# Design review: a minibinder against a phage protein

The starting design is a 76-residue minibinder that meets its target, a phage protein or one domain of it, through an N-terminal loop and the helices that follow.

Target sequence: MNTELMNELKELLGLFPMSYINANLEVILIPKTNTYFSLEGVQSRRDIIAKLLMWCSRTIAKGQPFKSEKRNCLFREFTKNFLNRYLGTLFSDEDMALIYQRLGNGINPELTYRFIDSGFDMEVLDDDQRCPIHSKA

Starting binder sequence: QPSGKIGYLNVEASADYFRKYDDIDLEEVEEFLSIVVKDNPDVLYELYDYVKQFEDDPKARKLIDLIEKVLAKYEQ

A model of the two together, with the target as the first chain:
Amino acid sequence: MNTELMNELKELLGLFPMSYINANLEVILIPKTNTYFSLEGVQSRRDIIAKLLMWCSRTIAKGQPFKSEKRNCLFREFTKNFLNRYLGTLFSDEDMALIYQRLGNGINPELTYRFIDSGFDMEVLDDDQRCPIHSKA
Amino acid sequence: QPSGKIGYLNVEASADYFRKYDDIDLEEVEEFLSIVVKDNPDVLYELYDYVKQFEDDPKARKLIDLIEKVLAKYEQ
Repeated sequence: MNTELMNELKELLGLFPMSYINANLEVILIPKTNTYFSLEGVQSRRDIIAKLLMWCSRTIAKGQPFKSEKRNCLFREFTKNFLNRYLGTLFSDEDMALIYQRLGNGINPELTYRFIDSGFDMEVLDDDQRCPIHSKA
Repeated sequence: QPSGKIGYLNVEASADYFRKYDDIDLEEVEEFLSIVVKDNPDVLYELYDYVKQFEDDPKARKLIDLIEKVLAKYEQ
């Protein structure tokens, strides 16, 4: 990992309290310390954002990450505010729900990158008629 | 550790988390600190040294107590 990319990660971690990059280049984030995303293969800020978006979406889209619904609500609010601060966006609750729905399965990293490359244009998530989800099974 | 370890945690942001929020899951924080100390104990000692400056703040005291608990187990 080069120095410029490491500095980008340190700025990210300055916005995410109680976060840690371990010796295996894994980013560990409270409040979900039993899950993390790997920095393996990361070459740019674009890759960091993609991994972050897919990690957040998968964690939330899989249902109730915590036993308490109050904590689940706080986690969703925290995630929205964190992403908006890091990405410089103004995602609403409705925007976040669509992001979680479309990116949460992690089965379409191409869609994630198109979303990033568009400058986080929510119409990319609405207008993708090539949706890879063809069945409910 | 002169050069080999990557381990990084933002000590100011981590301390501010405890000072700003009331709904902290202490069990989850303890698990996090245990992961950090096993990976790179110098990082946890750095956090500890930083947060001790605020030992008179009841919210910072909660984090100090957790760090001391984790360090006690690690040093055993």

All structures and binding outcomes here are predicted from modeled complexes, and none is measured.

In the binder's loop, Tyr8 forms a backbone hydrogen bond with Ile21 on a target strand. The first helix rests against target Gly14, Pro17 and Met18. From the second helix, Phe32 covers a largely hydrophobic patch that includes target Met18, Tyr20 and Ile28. The binder's Asp23 forms a salt bridge with target Lys70, and its Asp25 and Glu28 pair with target Arg71. Every replacement below is made in the binder and judged against the working design, the best one so far.

## Round 1: L33W

Replacing Leu33 with tryptophan leaves the prediction about level. This second-helix leucine has no lasting contact with the target, and the larger ring only grazes target Met18. Binder Val29 picks up contact with Met18, but the salt bridge from binder Asp25 to target Arg71 is among the losses, so the changes may cancel. Leu33 stays.

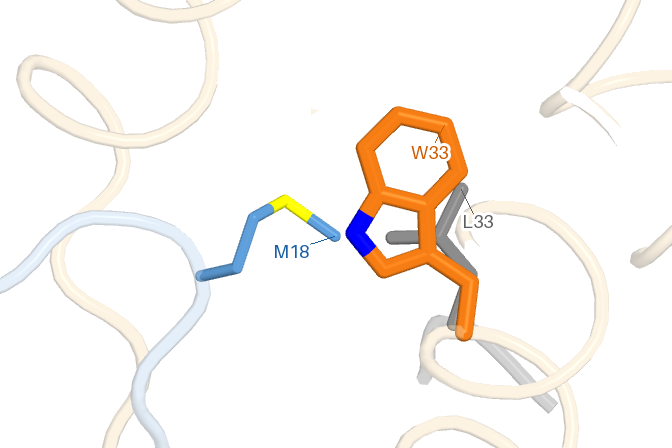
L33W beside target Met18, with the old side chain gray, the new one orange and the target blue. Dashes in these pictures mark polar contacts in a single prediction; only those that persist from model to model count as bonds in the text.

## Round 2: Y17D, E31F and F32A

With Y17D, E31F and F32A together, the variant comes out behind, and the model cannot place it reliably on the target. Binder Tyr17 had rested on target Pro17 and Met18, Phe32 had covered the hydrophobic patch, and Glu31 had only skimmed target Thr33 and Asn34. Losing both aromatic anchors is a plausible cause, though the effects cannot be separated. None is kept.

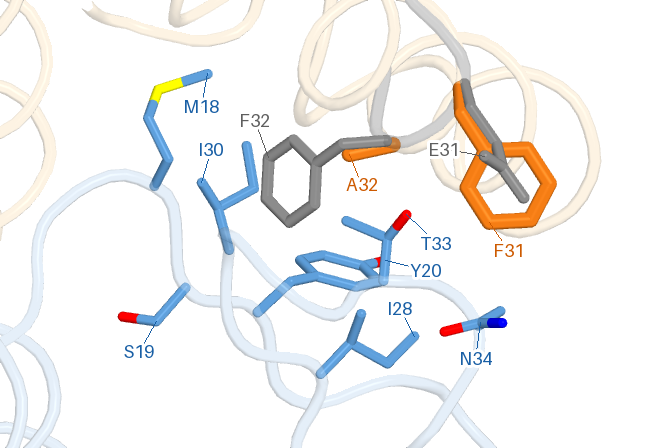
F32A and E31F, laid onto the earlier pose, near target Met18, Tyr20, Ile28, Ile30, Thr33 and Asn34.

## Round 3: G7D, L9M and F32L

The combination of G7D, L9M and F32L comes out ahead and becomes the working design. Gly7 and Leu9, both in the loop, had only brushed the target. Now Asp7 makes a backbone hydrogen bond with target Ile21 and leans on Asn22, while Met9 lies against target Met18 and Tyr20. Leu32 covers less than the phenylalanine did, touching target Met18 and Pro31.

The binder also settles differently. Its Pro2 reaches target Ile28, Asn34 and Tyr36, while its Ile6 leaves target Leu25. A better-seated loop may explain the gain, but no single replacement can take the credit.

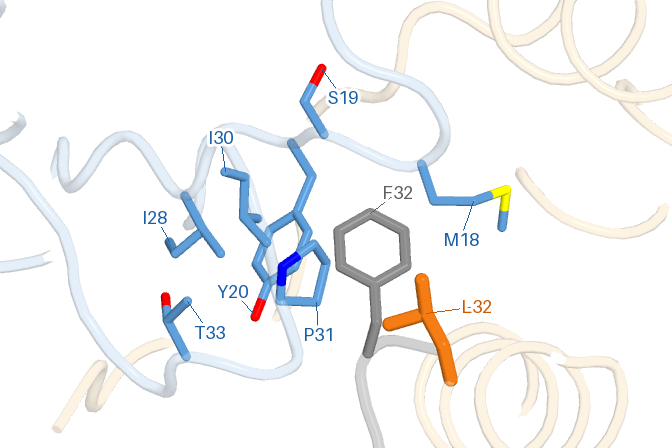
F32L among target Met18, Ser19, Tyr20, Ile28, Ile30, Pro31 and Thr33.

## Round 4: D7N and A13E

Pairing D7N with A13E puts the variant far behind, with no dependable binding arrangement. Asp7 had bonded to target Ile21 through its backbone, which asparagine could in principle also do. Ala13, in the first helix, had sat against target Gly14, where a long, charged glutamate may not fit. Crowding is a reasonable suspicion, although the lost charge at position 7 could also matter. Both are dropped.

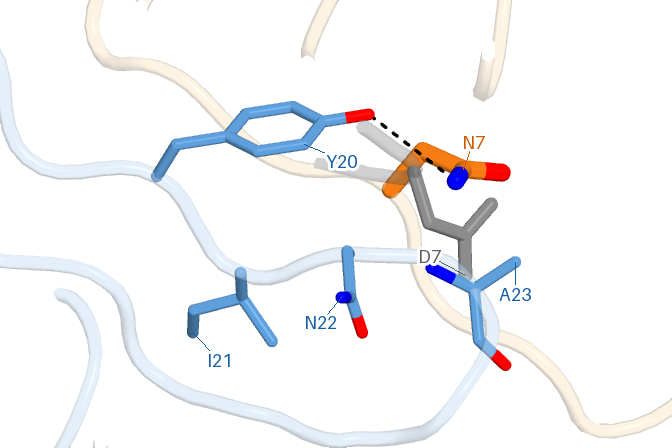
D7N beside target Tyr20, Ile21, Asn22 and Ala23.

## Round 5: M9N and A13Q

M9N with A13Q also falls far behind, and the complex is too uncertain to read. Asparagine is shorter and more polar than the methionine that lay on target Met18 and Tyr20. Glutamine adds bulk opposite target Gly14, this time without charge. Either could spoil the fit, and the working design keeps Met9 and Ala13.

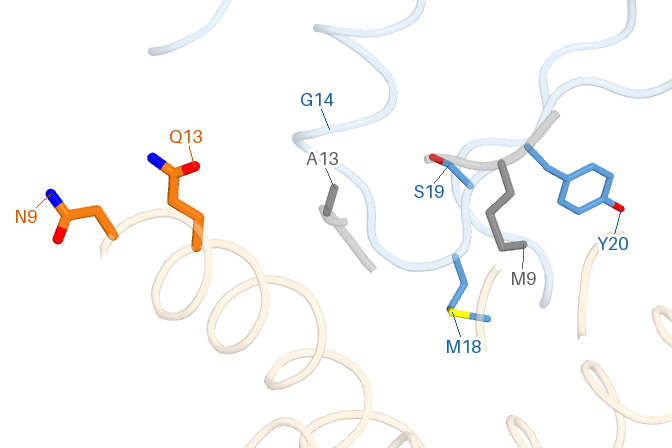
M9N and A13Q, laid onto the earlier pose, near target Gly14, Met18, Ser19 and Tyr20.

## Round 6: S14L

S14L, in the first helix, moves the prediction ahead and is carried forward. The serine had touched target Met18 and hydrogen-bonded to its backbone, whereas leucine rests on target Pro17. Binder Glu28 and Val29 now contact Met18, and Met9 lets go of it. Nonpolar contact with the proline ring, together with this rearrangement, appears to be worth more than the hydrogen bond.

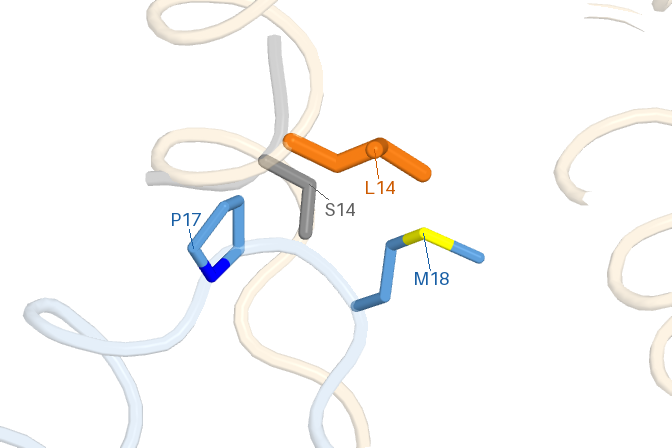
S14L next to target Pro17 and Met18.

## Round 7: K38E

Reversing a charge with K38E makes no appreciable difference to the prediction. Neither side chain at this second-helix position holds a contact with the target, which probably explains the tolerance. Lys38 remains.

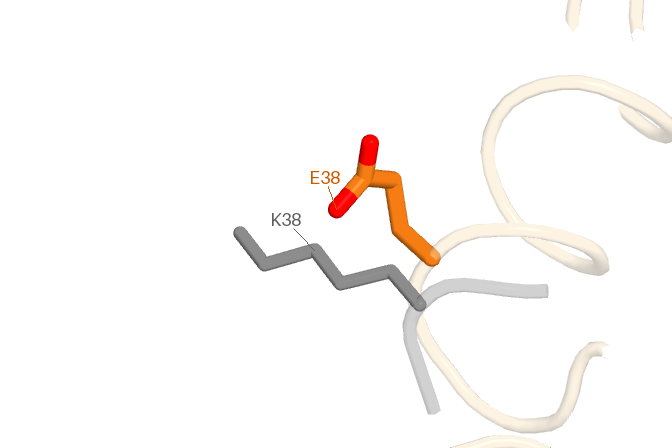
K38E, with no target residue close enough to draw.

## Round 8: E46R

The opposite reversal, E46R, comes out behind and is not adopted. Neither glutamate nor arginine engages the target from this third-helix position, yet the salt bridge between binder Glu28 and target Arg71 disappears. Added positive charge might be unfavorable near a basic target surface, but the contacts do not show how the effect would travel.

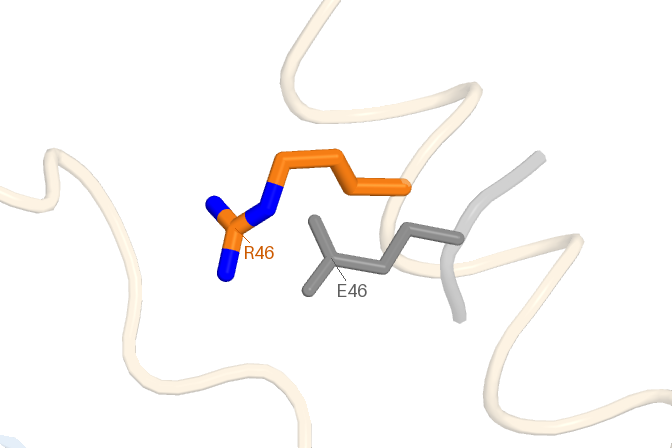
E46R, with no target residue within drawing distance.

## Round 9: A13Q, D25S and E28D

Combining A13Q, D25S and E28D leaves the variant far behind and without a trustworthy placement. In the working design, Asp25 forms a salt bridge with target Lys32, while Glu28 pairs with target Arg71 and touches Met18 and Lys32. Serine removes one charge, and aspartate shortens the reach of the other. Every variant that enlarges Ala13 fares very poorly, which suggests limited room at target Gly14, though each carries other replacements too. The set is discarded.

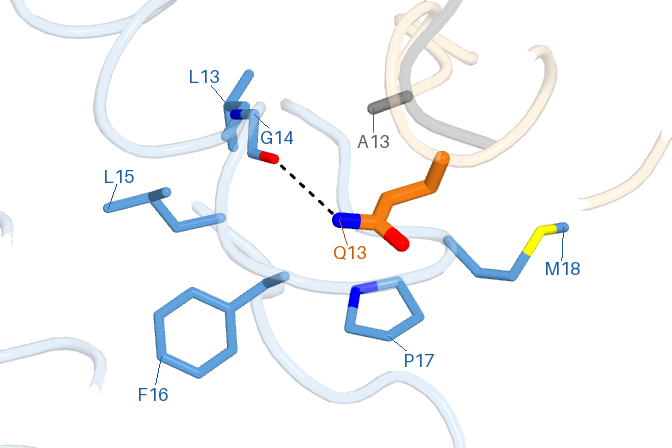
A13Q facing the target stretch from Leu13 to Met18, including Gly14.

## Round 10: L14N

With L14N, the design slips behind in the prediction. Asparagine gives up the contact with target Pro17 and hydrogen-bonds to the backbone of target Met18, as serine did. Binder Met9 returns to Met18, and Glu28 leaves it. Both polar residues thus make the same bond and both trail leucine, supporting a preference for nonpolar contact here. Leu14 is retained.

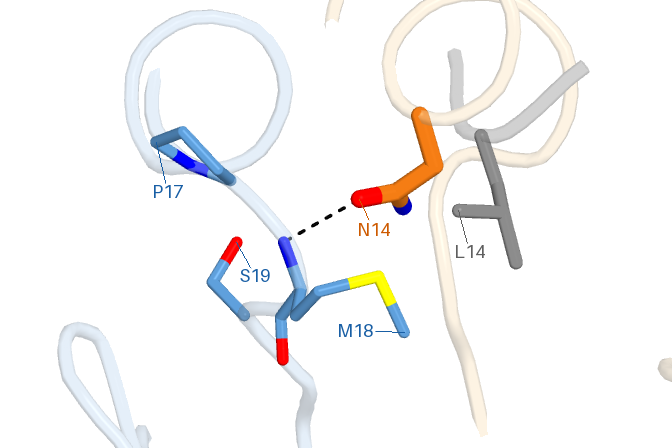
L14N beside target Pro17, Met18 and Ser19.

## Round 11: V43I and Y45R

V43I and Y45R together come out ahead, and both enter the working design. They sit in the third helix, and neither position contacts the target consistently before or after, although Val43 touched target Tyr20 in the starting design. The contacts do not explain the gain. An effect on the binder's own fold is possible, from either replacement or both.

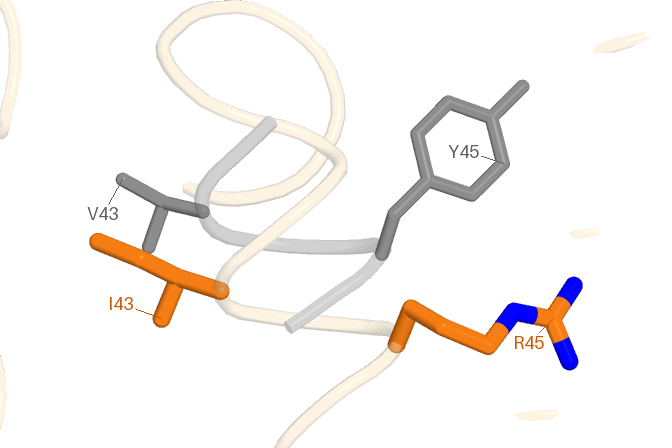
V43I and Y45R, with no target residue near enough to show.

## Round 12: I6R

I6R sends the prediction far behind. Isoleucine in this loop position lies against target Tyr20, but arginine contacts target Leu25 instead, and the binder moves. Binder Asp7 gains a hydrogen bond to Tyr20, while Pro2 loses its hold on target Ile28, Asn34 and Tyr36. The compact hydrophobic side chain seems to keep the loop aligned in a way that a long, charged one cannot. Ile6 stays.

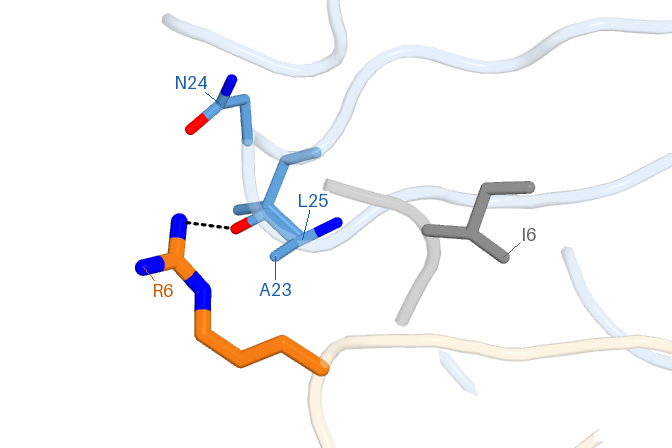
I6R near target Ala23, Asn24 and Leu25, with the old binder laid onto the new pose.

## Round 13: S3L

The S3L variant comes out far behind. Ser3 hydrogen-bonds to target Asn24 and Glu26, with its backbone also bonding to Glu26. Leucine has no hydroxyl and makes only glancing contact with target Met1 and Leu25. The binder repositions, and its Pro2 again leaves its site. The serine probably pins the tip of the loop, and it is kept.

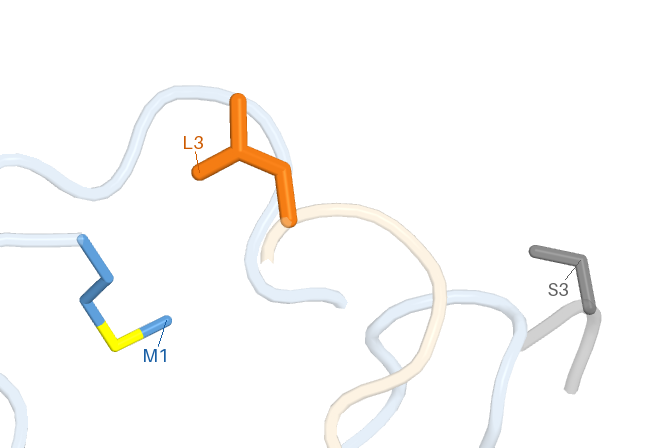
S3L near target Met1, with the old binder laid onto the new pose.

## Round 14: P2K and I6N

P2K combined with I6N lands behind the working design. Lys2 finds no stable partner in place of the proline's contacts with target Ile28, Asn34 and Tyr36. Asn6, like arginine before it, trades target Tyr20 for Leu25. The binder moves and its Ser3 loses its hydrogen bonds, while new helix contacts with target Met18 and Pro31 apparently fail to compensate. Either replacement could be responsible, and neither is kept.

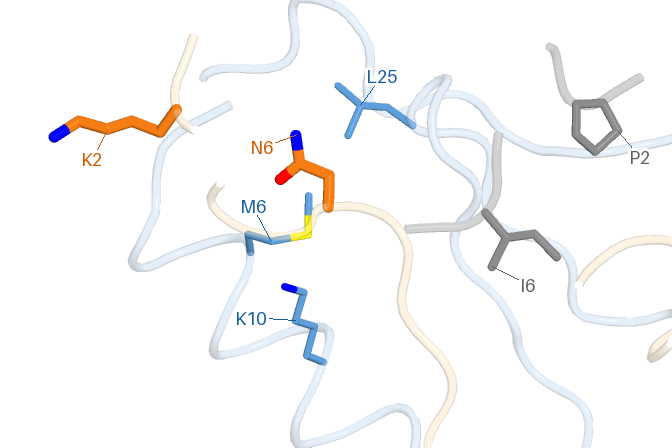
P2K and I6N with target Met6, Lys10 and Leu25, the old binder laid onto the new pose.

## Round 15: P2M and E31D

Together, P2M and E31D finish far behind and are set aside. Position 31 has no persistent target contact with either acid. Methionine, though hydrophobic, does not take over the proline's site, and binder Ser3 loses its bonds to target Glu26. Since lysine also fails to occupy that site, proline's rigid ring may be what matters, although neither replacement is tested alone.

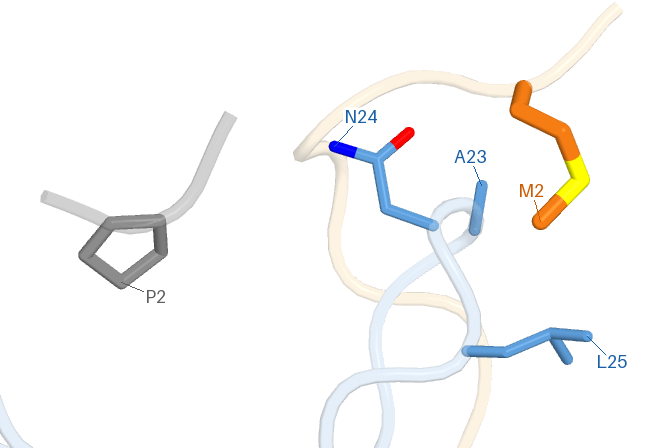
P2M near target Ala23, Asn24 and Leu25, with the old binder laid onto the new pose.

## Round 16: G4D

Introducing G4D puts the design behind, so glycine stays. Gly4 lightly touches target Asn22, Asn24 and Glu26, and aspartate only skims the asparagines. Binder Pro2 loses target Asn34, and Ser3 loses a hydrogen bond to target Glu26. The loop may need glycine's backbone freedom, or the new acid may be repelled by Glu26.

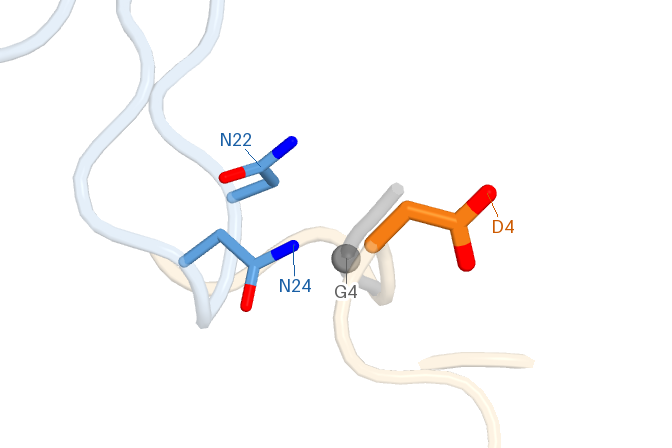
G4D beside target Asn22 and Asn24.

## The resulting design

The best design is the one from round 11, carrying G7D, L9M, S14L, F32L, V43I and Y45R. It comes out far ahead of the start in the prediction, and its interface is modeled with confidence.

Final binder sequence: QPSGKIDYMNVEALADYFRKYDDIDLEEVEELLSIVVKDNPDILRELYDYVKQFEDDPKARKLIDLIEKVLAKYEQ

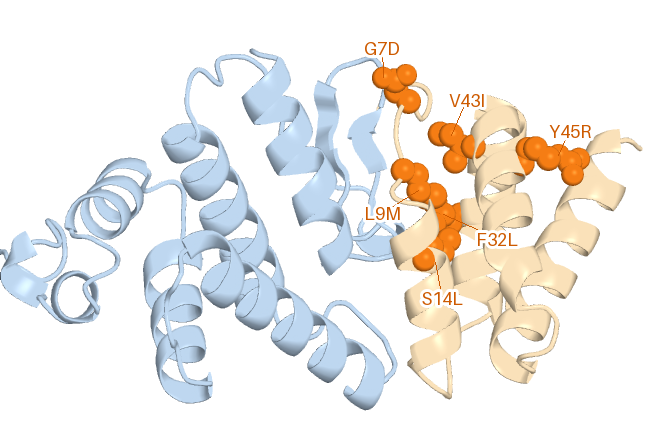
The whole final complex, with the target pale blue, the binder pale orange and side chains that differ from the start as orange spheres.

## What this target wants

The predictions favor an N-terminal loop fitted closely along the target's strands. Binder Pro2 sits against target Ile28, Asn34 and Tyr36, Ser3 supplies a small hydrogen-bonding side chain for Asn24 and Glu26, and position 4 does better as glycine. The backbone of binder Lys5 pairs with target Ala23, and those of Asp7 and Tyr8 with target Ile21.

They also favor nonpolar cover: binder Ile6 and Met9 on target Tyr20, Leu14 and Tyr17 on target Pro17, and Val29 and Leu32 on target Met18. Binder Asp23 and Glu28 provide acids for target Lys70 and Arg71. Keeping Ala13 small opposite target Gly14 looks prudent, though that evidence comes only from combined replacements.

The modeled outcomes argue against polar residues at binder positions 6 and 14, leucine at 3, aspartate at 4 and arginine at 46. Ile43 and Arg45 are worth keeping as a pair, even though their predicted benefit is unexplained.